The binder covered a surface of the DUF6876 domain-containing protein made up of an exposed strand near the N-terminus, the adjacent helical face and a loop rich in small residues. It was a 64-residue minibinder that paired its first strand with the target's strand and laid its helix across the rest.

Target sequence: MKNLFVTTTLNHYLQAKNAFTIVNQIIKLQNNQQVFNEEFQVWKITKIDEITFSMERQDGNLNTILLHYFQSASIKIFELTVWLENTTLYFPNER

Starting binder: PKTVEIKPLFRKLEKKGGYVVYEITDENGKVLFEDEVPAEDFTEEVYEKWDDKLNELWAERMEQ

The predicted pose of the binder on its target:
């Protein structure tokens, strides 16, 4: 079973922001249709109210190709963009 | 750059027999935490307490 990896920089950020639930959501969504398992994925996470977050999977032209919502009471971020390349999650500026 | 393998935790929240039941499992299906409250006692504070427990377990698993 393939697991995902995260850069140490992103790992520390997720710990500081209580945000590992975001990773769990990305893992769940990898099991969707084959089109969602592309080797390079852009994920944008946005807080939309006190406990609700949206997650967008975008194509290379910034069009939203998937929109997902989840709830968490403890995540400390308003906005996060991460890239998933093969099995590794990282910040865009780490490439 | 250096990477760390993600060791995921999974939460499940469900209503059973007049209770709200909460469970955290590891990637192998082992239950690491479980709790329940009567449905009439399920509040935002209970949910926050359970979310705090989840974050505590994540922090332990991803510590570097």
């Amino acid at each position: 079973m393939k697991n995902l990896f995260v850069t140490t920089t992103l790992n520390h950020y997720l710990q500081a922001k209580n945000a590992f639930t975001i990773v769990n959501q990305i893992i769940k969504l990898q099991n969707n249709q084959q089109v969602f398992n592309e080797e390079f994925q852009v994920w944008k996470i946005t807080k939309i109210d006190e406990i609700t977050f949206s997650m967008e999977r975008q194509d290379g032209n910034l069009n939203t190709i998937l929109l997902h919502y989840f709830q968490s009471a403890s995540i400390k971020i308003f906005e996060l963009t991460v890239w998933l390349e093969n099995t590794t999650l990282y910040f865009p500026n780490e490439r | 750059p250096k990477t760390v393998e993600i060791k995921p935790l999974f939460r499940k929240l469900e209503k059973k027999g007049g209770y709200v039941v909460y469970e955290i499992t590891d990637e192998n299906g082992k239950v690491l935490f479980e709790d329940e409250v009567p449905a009439e006692d399920f509040t935002e504070e209970v949910y926050e307490k359970w979310d705090d427990k989840l974050n505590e377990l994540w922090a332990e698993r991803m510590e570097q």

All structures and effects on binding were computed, and none was tested experimentally. Every change was made in the binder, on the best design so far.

## Variant 1

Predicted affinity went up with glutamate 23 to threonine and glutamate 63 to asparagine, and both were kept. Asn63 hydrogen-bonded to target Gln15, which the glutamate had only grazed. Position 23 had no steady target contact either way, so the new bond was a plausible but unisolated cause.

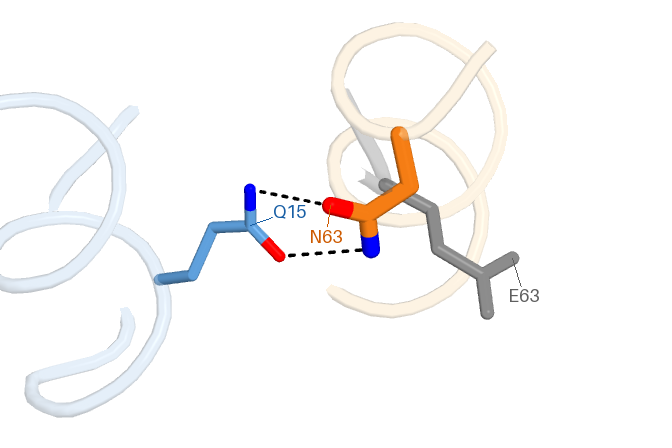
Glutamate 63 to asparagine beside target Gln15, with the old side chain gray, the new one orange and the target blue. Throughout, dashed lines are the polar contacts of just the one model drawn; only those that persist from model to model count as bonds in the text.

## Variant 2

Incorporating arginine 11 to glutamine and asparagine 55 to glutamine reduced predicted affinity, and neither was kept. Position 11 lost its hydrogen bond to the backbone of target Gln71. The longer amide at 55 still lay against target Asn18 but no longer bonded to target Ser74.

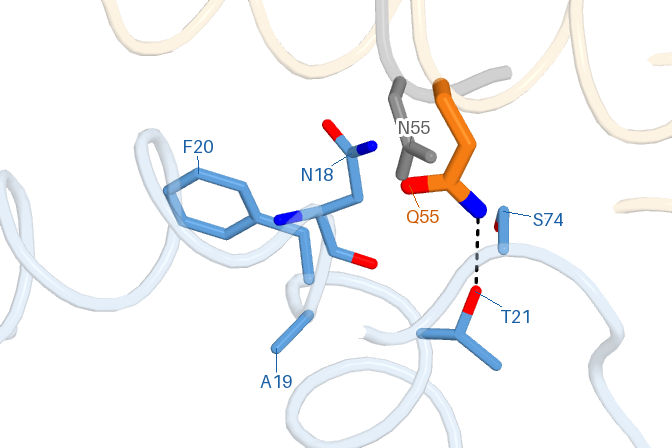
Asparagine 55 to glutamine, near target Asn18 and Ser74.

## Variant 3

Swapped into the best design so far, tyrosine 47 to lysine left modelled binding about the same and was not adopted. The tyrosine had bonded to the backbone of target Gln71 and rested on target Ala73, whereas lysine only brushed that alanine. A new contact between binder Ala59 and target Gln15 may have compensated.

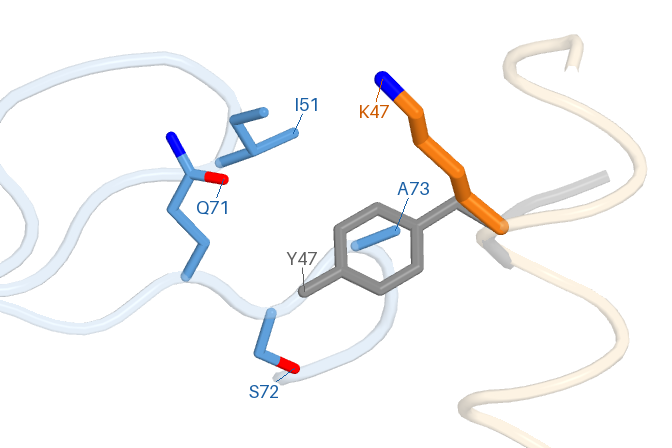
Tyrosine 47 to lysine, near target Gln71 and Ala73.

## Variant 4

Arginine 11 to tyrosine with asparagine 63 to glycine was predicted to bind more strongly than the best design so far, and replaced it. Tyr11 traded the bond to target Gln71 for packing against target Asn24 and a hydrogen bond to target Gln25. Binder Asp51 also regained bonds to target Ser74. These gains may have outweighed the bond to target Gln15 lost at position 63.

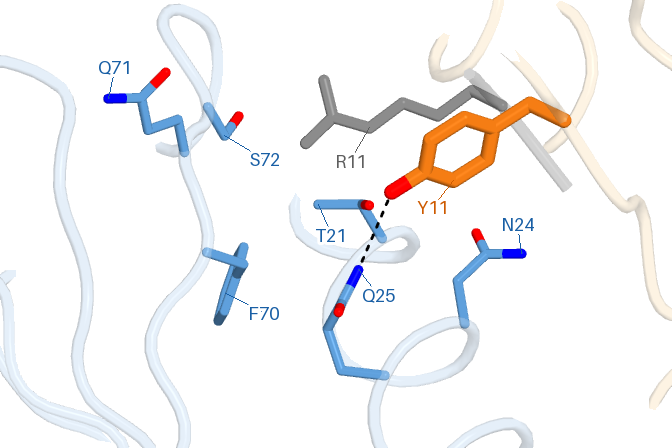
Arginine 11 to tyrosine, near target Asn24, Gln25 and Gln71.

## Variant 5

For lysine 2 to glutamate, tyrosine 11 to lysine and methionine 62 to glutamine, the predicted consequence was a large loss of binding, and all were dropped. No reliable complex emerged, so the new contacts were unknown. Putting a polar amide where Met62 had met target Phe20 was one possible cause.

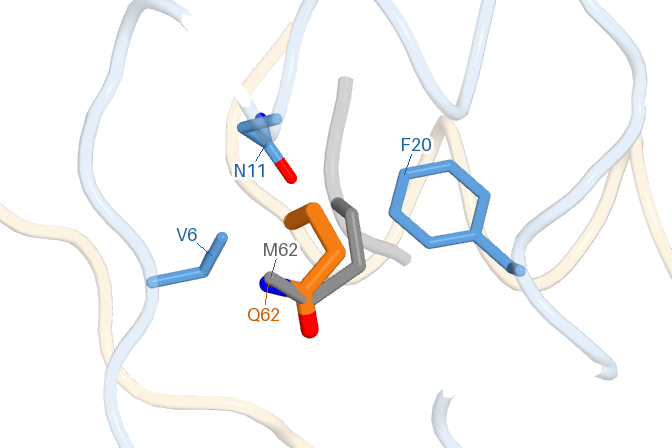
Methionine 62 to glutamine, near target Asn11 and Phe20.

## Variant 6

Aspartate 51 to valine and tryptophan 58 to serine were tried; modelled binding dropped sharply, and neither was kept. The binder could not be placed with confidence. Valine cannot reproduce the aspartate's hydrogen bonds to target Ser72, Ala73 and Ser74, and serine lacks the broad ring that had covered target Phe20 and Asn24.

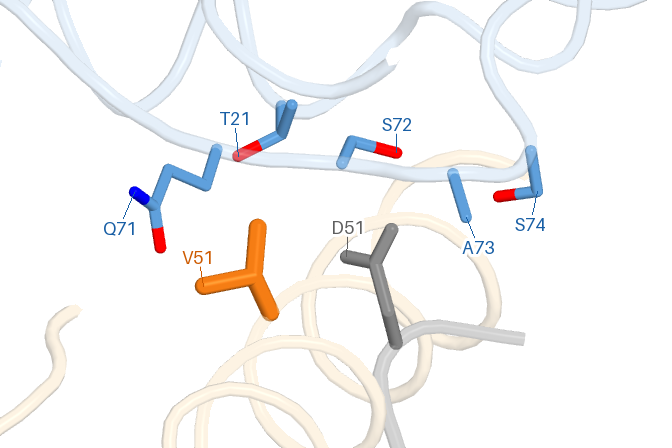
Aspartate 51 to valine, near target Ser72, Ala73 and Ser74.

## Variant 7

Predicted affinity for tyrosine 11 to alanine with glutamate 48 to alanine went down steeply, and the pair was discarded. Position 11 lost target Asn24 and Gln25, and position 48 lost target Ala73. Methyl groups were probably too short to reach these partners.

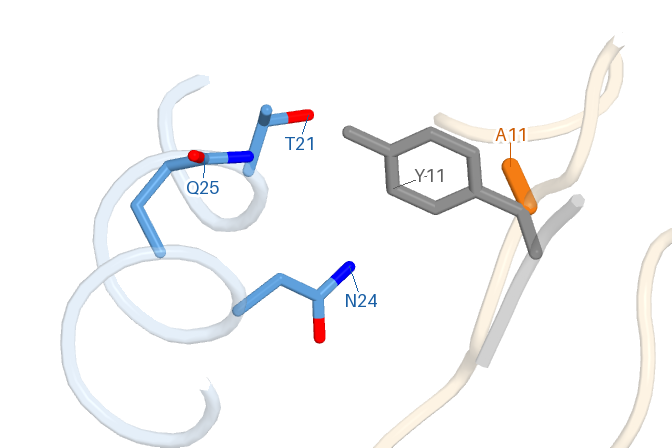
Tyrosine 11 to alanine, near target Asn24 and Gln25.

## Variant 8

Incorporating leucine 54 to phenylalanine boosted predicted affinity, and the change was carried forward. Leucine had scarcely reached target Thr21 and Asn24, while the larger ring packed against both, apparently filling spare room beside the target helix. Binder Pro8 and Phe10 also gained contact with target Ile27, although Tyr11 loosened its hold.

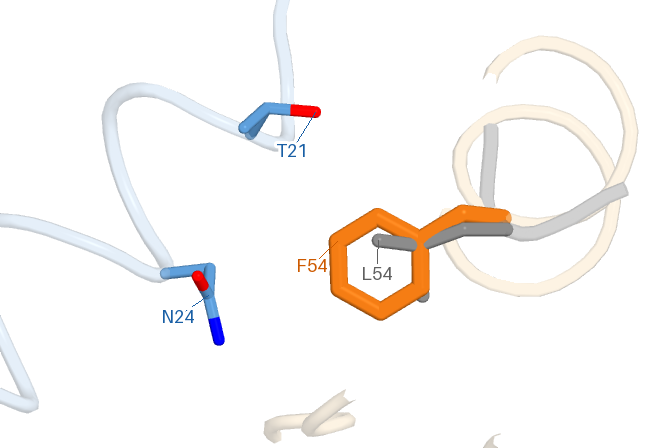
Leucine 54 to phenylalanine, near target Thr21 and Asn24.

## Variant 9

Swapped in together, glutamate 44 to isoleucine, tyrosine 47 to lysine and glycine 63 to asparagine strengthened computed binding, and all were kept. Ile44 packed against target Glu50 and Ile51, probably relieving the repulsion between two glutamates. Lys47 lay against target Ile51 and Gln71, and Asn63 restored the bond to target Gln15. Lysine alone had been neutral earlier, which pointed to the other changes or to the combination.

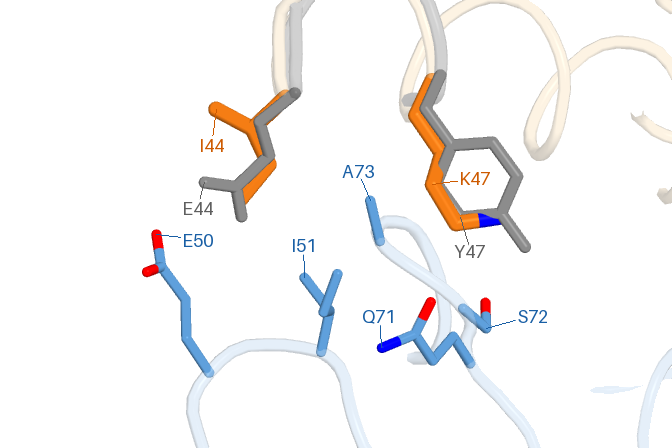
Tyrosine 47 to lysine and glutamate 44 to isoleucine, near target Glu50, Ile51 and Gln71.

## Variant 10

Proline 8 to valine with methionine 62 to leucine was predicted to be far weaker than the best design so far, which stood. Val8 still touched target Ile27, while Leu62 kept target Phe20 but lost target Asn11. Either proline's rigidity or methionine's reach may have mattered.

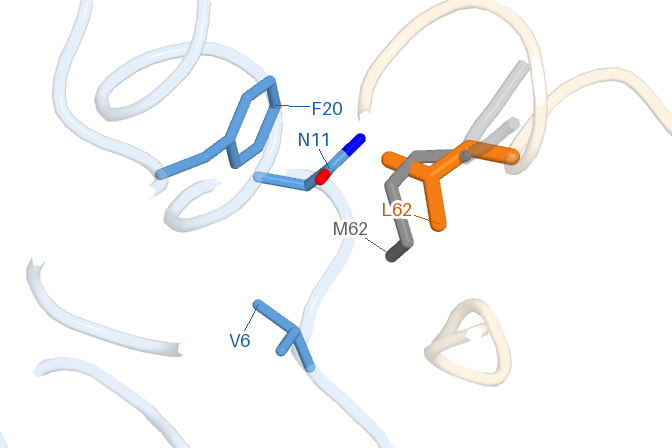
Methionine 62 to leucine, near target Asn11 and Phe20.

## Variant 11

For phenylalanine 54 to glycine, the computed result was a large loss of binding, so phenylalanine stayed. There was no dependable bound structure. Glycine removed the ring that had covered target Thr21 and Asn24, and may also have destabilized the binder's helix.

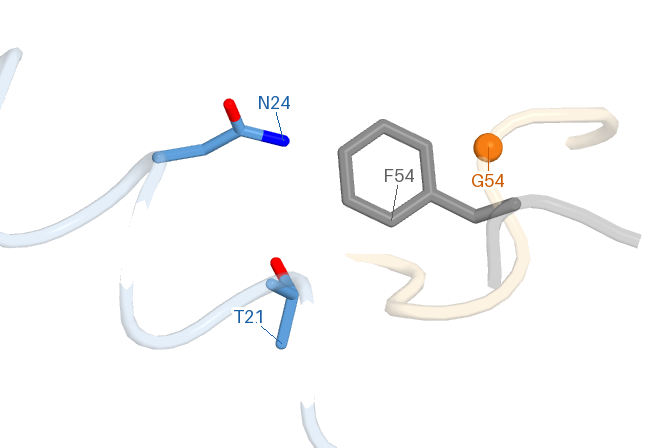
Phenylalanine 54 to glycine, near target Thr21 and Asn24.

## Variant 12

Proline 1 to methionine, lysine 2 to glutamate and tyrosine 11 to lysine were tried; modelled binding fell, and none was kept. Met1 added contacts with target Tyr90 and Glu94, and Glu2 retained the backbone bond to target Thr8. Lys11, like the tyrosine, only skimmed the target. Losses elsewhere, including the bond from binder Asn55 to target Ser74, may have counted for more.

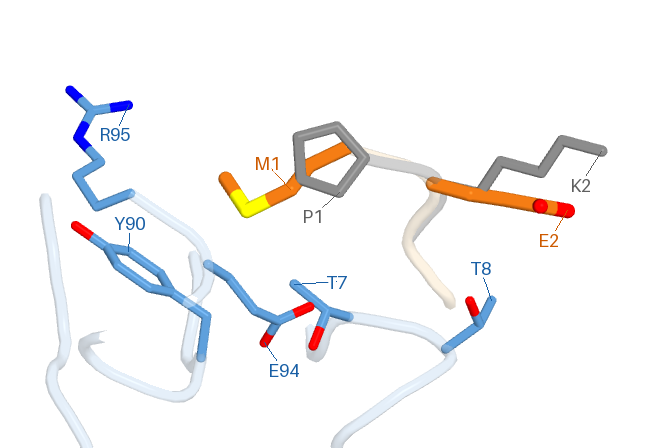
Lysine 2 to glutamate and proline 1 to methionine, near target Thr7, Thr8, Tyr90 and Glu94.

## Variant 13

Predicted affinity for lysine 2 to glutamine with glutamate 5 to tyrosine stayed about the same, and the pair was not adopted. Gln2 preserved the backbone bond to target Thr8. Tyr5 kept contact with target Phe5 and added a hydrogen bond to target Asn3, perhaps offset by contacts lost along the binder's helix.

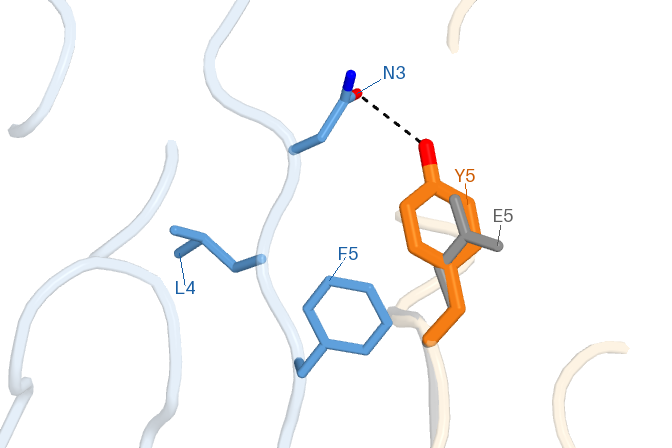
Glutamate 5 to tyrosine, near target Asn3 and Phe5.

## Variant 14

Incorporating glutamate 48 to isoleucine and methionine 62 to phenylalanine greatly reduced predicted affinity, and both were dropped. Ile48 still met target Ala73, and Phe62 still met target Asn11 and Phe20, so local contacts did not explain the result. Farther along, binder Ile44 lost target Glu50 and Ile51.

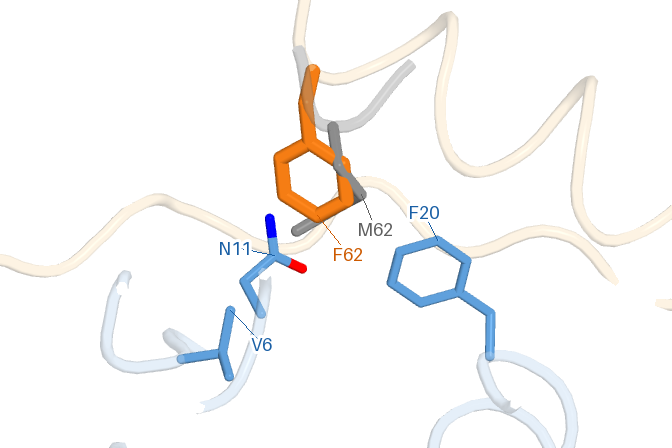
Methionine 62 to phenylalanine, near target Asn11 and Phe20.

## Variant 15

Swapped into the best design so far, lysine 2 to histidine and isoleucine 6 to phenylalanine impaired modelled binding and were set aside. Both positions kept their backbone bonds. Phe6 exchanged target Phe5 and Val6 for target Phe20 and Ile27, while binder Pro8 and Phe10 lost that isoleucine, suggesting that the ring crowded its neighbors.

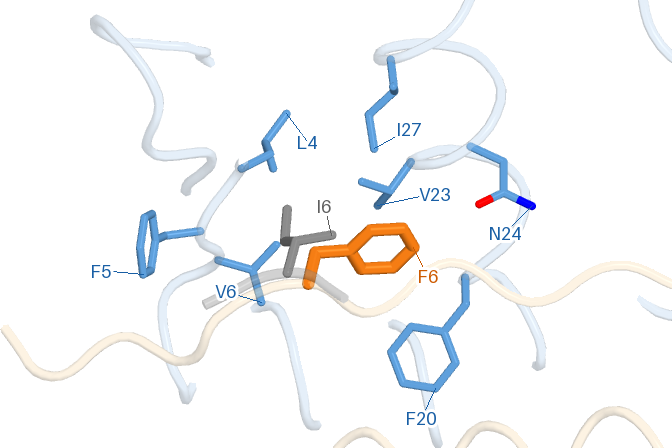
Isoleucine 6 to phenylalanine, near target Leu4, Phe20, Val23 and Ile27.

## Variant 16

Glutamate 5 to glycine with glutamate 48 to tyrosine was predicted to be roughly equivalent to the best design so far, which stood. Gly5 gave up most contact with target Phe5, while Tyr48 covered target Ser74 as well as Ala73. The effects may have cancelled, or both may have been small.

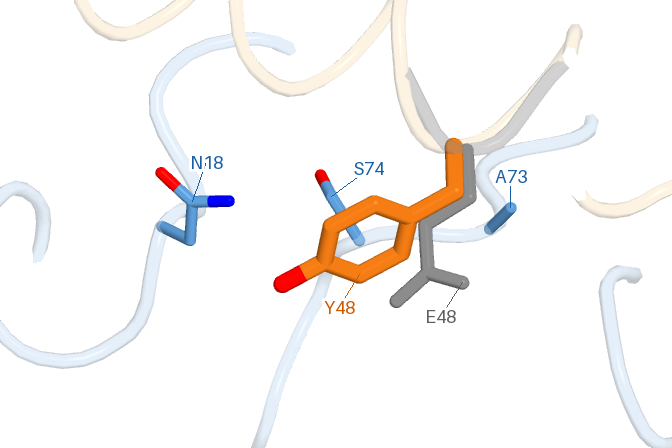
Glutamate 48 to tyrosine, near target Ala73 and Ser74.

## Variant 17

For lysine 47 to phenylalanine with aspartate 51 to tyrosine, the predicted consequence was a large loss of binding, and neither was kept. Tyr51 replaced a bond to the backbone of target Ala73 with broad contacts, including bonds to target Asn18, Thr21 and Ser72. Phe47 shifted to target Ser72 and Ala73, and binder Ile44 lost its partners. The two rings may have wedged that end of the helix away.

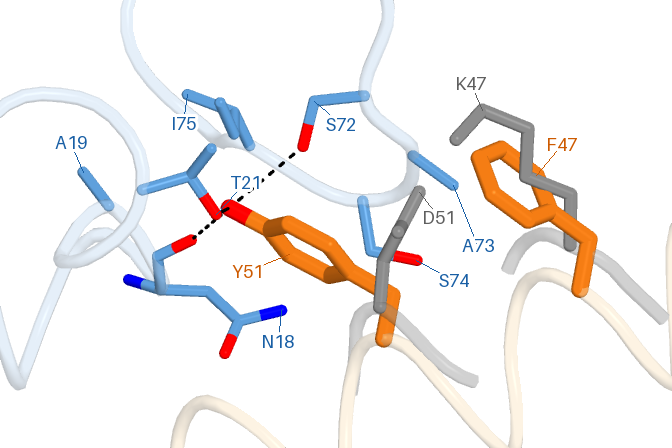
Aspartate 51 to tyrosine and lysine 47 to phenylalanine, near target Asn18, Thr21, Ser72 and Ala73.

## Variant 18

Glutamate 48 to lysine, aspartate 51 to proline and asparagine 63 to threonine were tried; computed binding dropped, and all were discarded. Lys48 still rested on target Ala73, but Pro51 lost the bond to that residue's backbone, and Thr63 lost the bond to target Gln15. Proline may also have strained the helix.

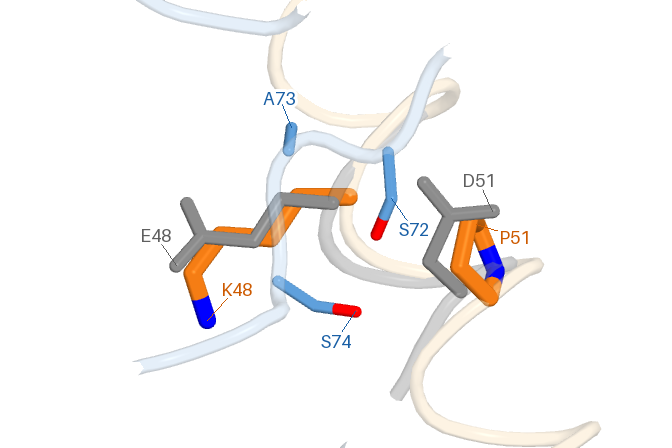
Aspartate 51 to proline and glutamate 48 to lysine, near target Ser72, Ala73 and Ser74.

## Variant 19

Predicted affinity for isoleucine 6 to phenylalanine, asparagine 55 to lysine and methionine 62 to leucine went far down, and none was kept. The bound arrangement was too uncertain to read. Asn55 had bonded to the backbone of target Asn18, Ala19 and Phe20 and to target Ser74, a network lysine was unlikely to match. The other two changes had also appeared in lower-ranked variants.

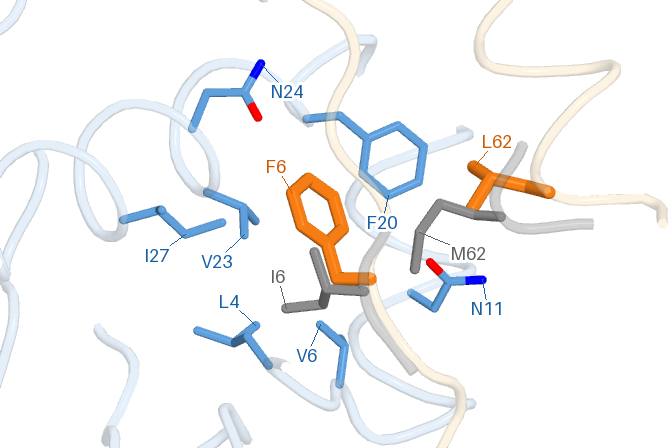
Isoleucine 6 to phenylalanine and methionine 62 to leucine, near target Leu4, Asn11, Phe20 and Val23.

## The best design

Variant 9 was the best overall, with a confidently modelled interface and far better predicted binding than the start. It differed from the start at Tyr11, Thr23, Ile44, Lys47, Phe54 and Asn63.

Final binder: PKTVEIKPLFYKLEKKGGYVVYTITDENGKVLFEDEVPAEDFTIEVKEKWDDKFNELWAERMNQ

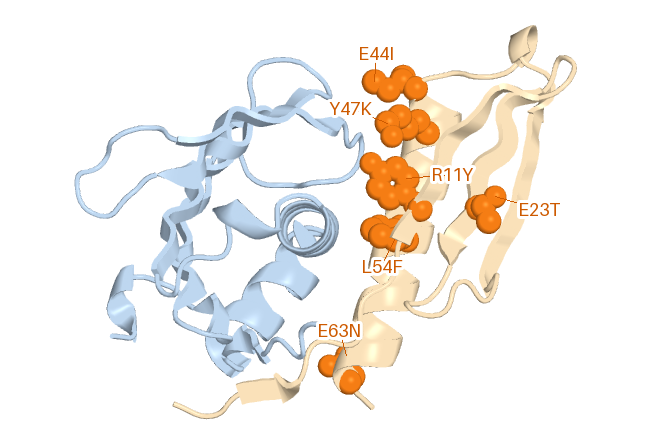
The final complex, with the target pale blue, the binder pale orange and side chains that differ from the start as orange spheres.

## What this target wants

The predictions favored a binder whose positions 2, 4 and 6 paired through the backbone with target Thr8, Val6 and Leu4. Side chains at binder positions 2 and 5 had some freedom, while designs with isoleucine at 6 outranked those with phenylalanine.

Against the target's helical face, they favored large hydrophobic side chains. The clearest case was binder Phe54, which beat both leucine and glycine in single changes. Binder Trp58 and the flexible Met62 covered target Phe20, and every variant replacing either fared far worse, though always alongside other changes.

Around this core, the favored binders carried short hydrogen-bonding side chains at Asp51, Asn55 and, less critically, Asn63, with tyrosine at 11 and an uncharged residue at 44 facing target Glu50. These preferences also rested on combined changes. The predictions argued against stripping the core's side chains, replacing the polar residues at 51 and 55, or adding bulk that gained local contacts at the expense of neighboring ones.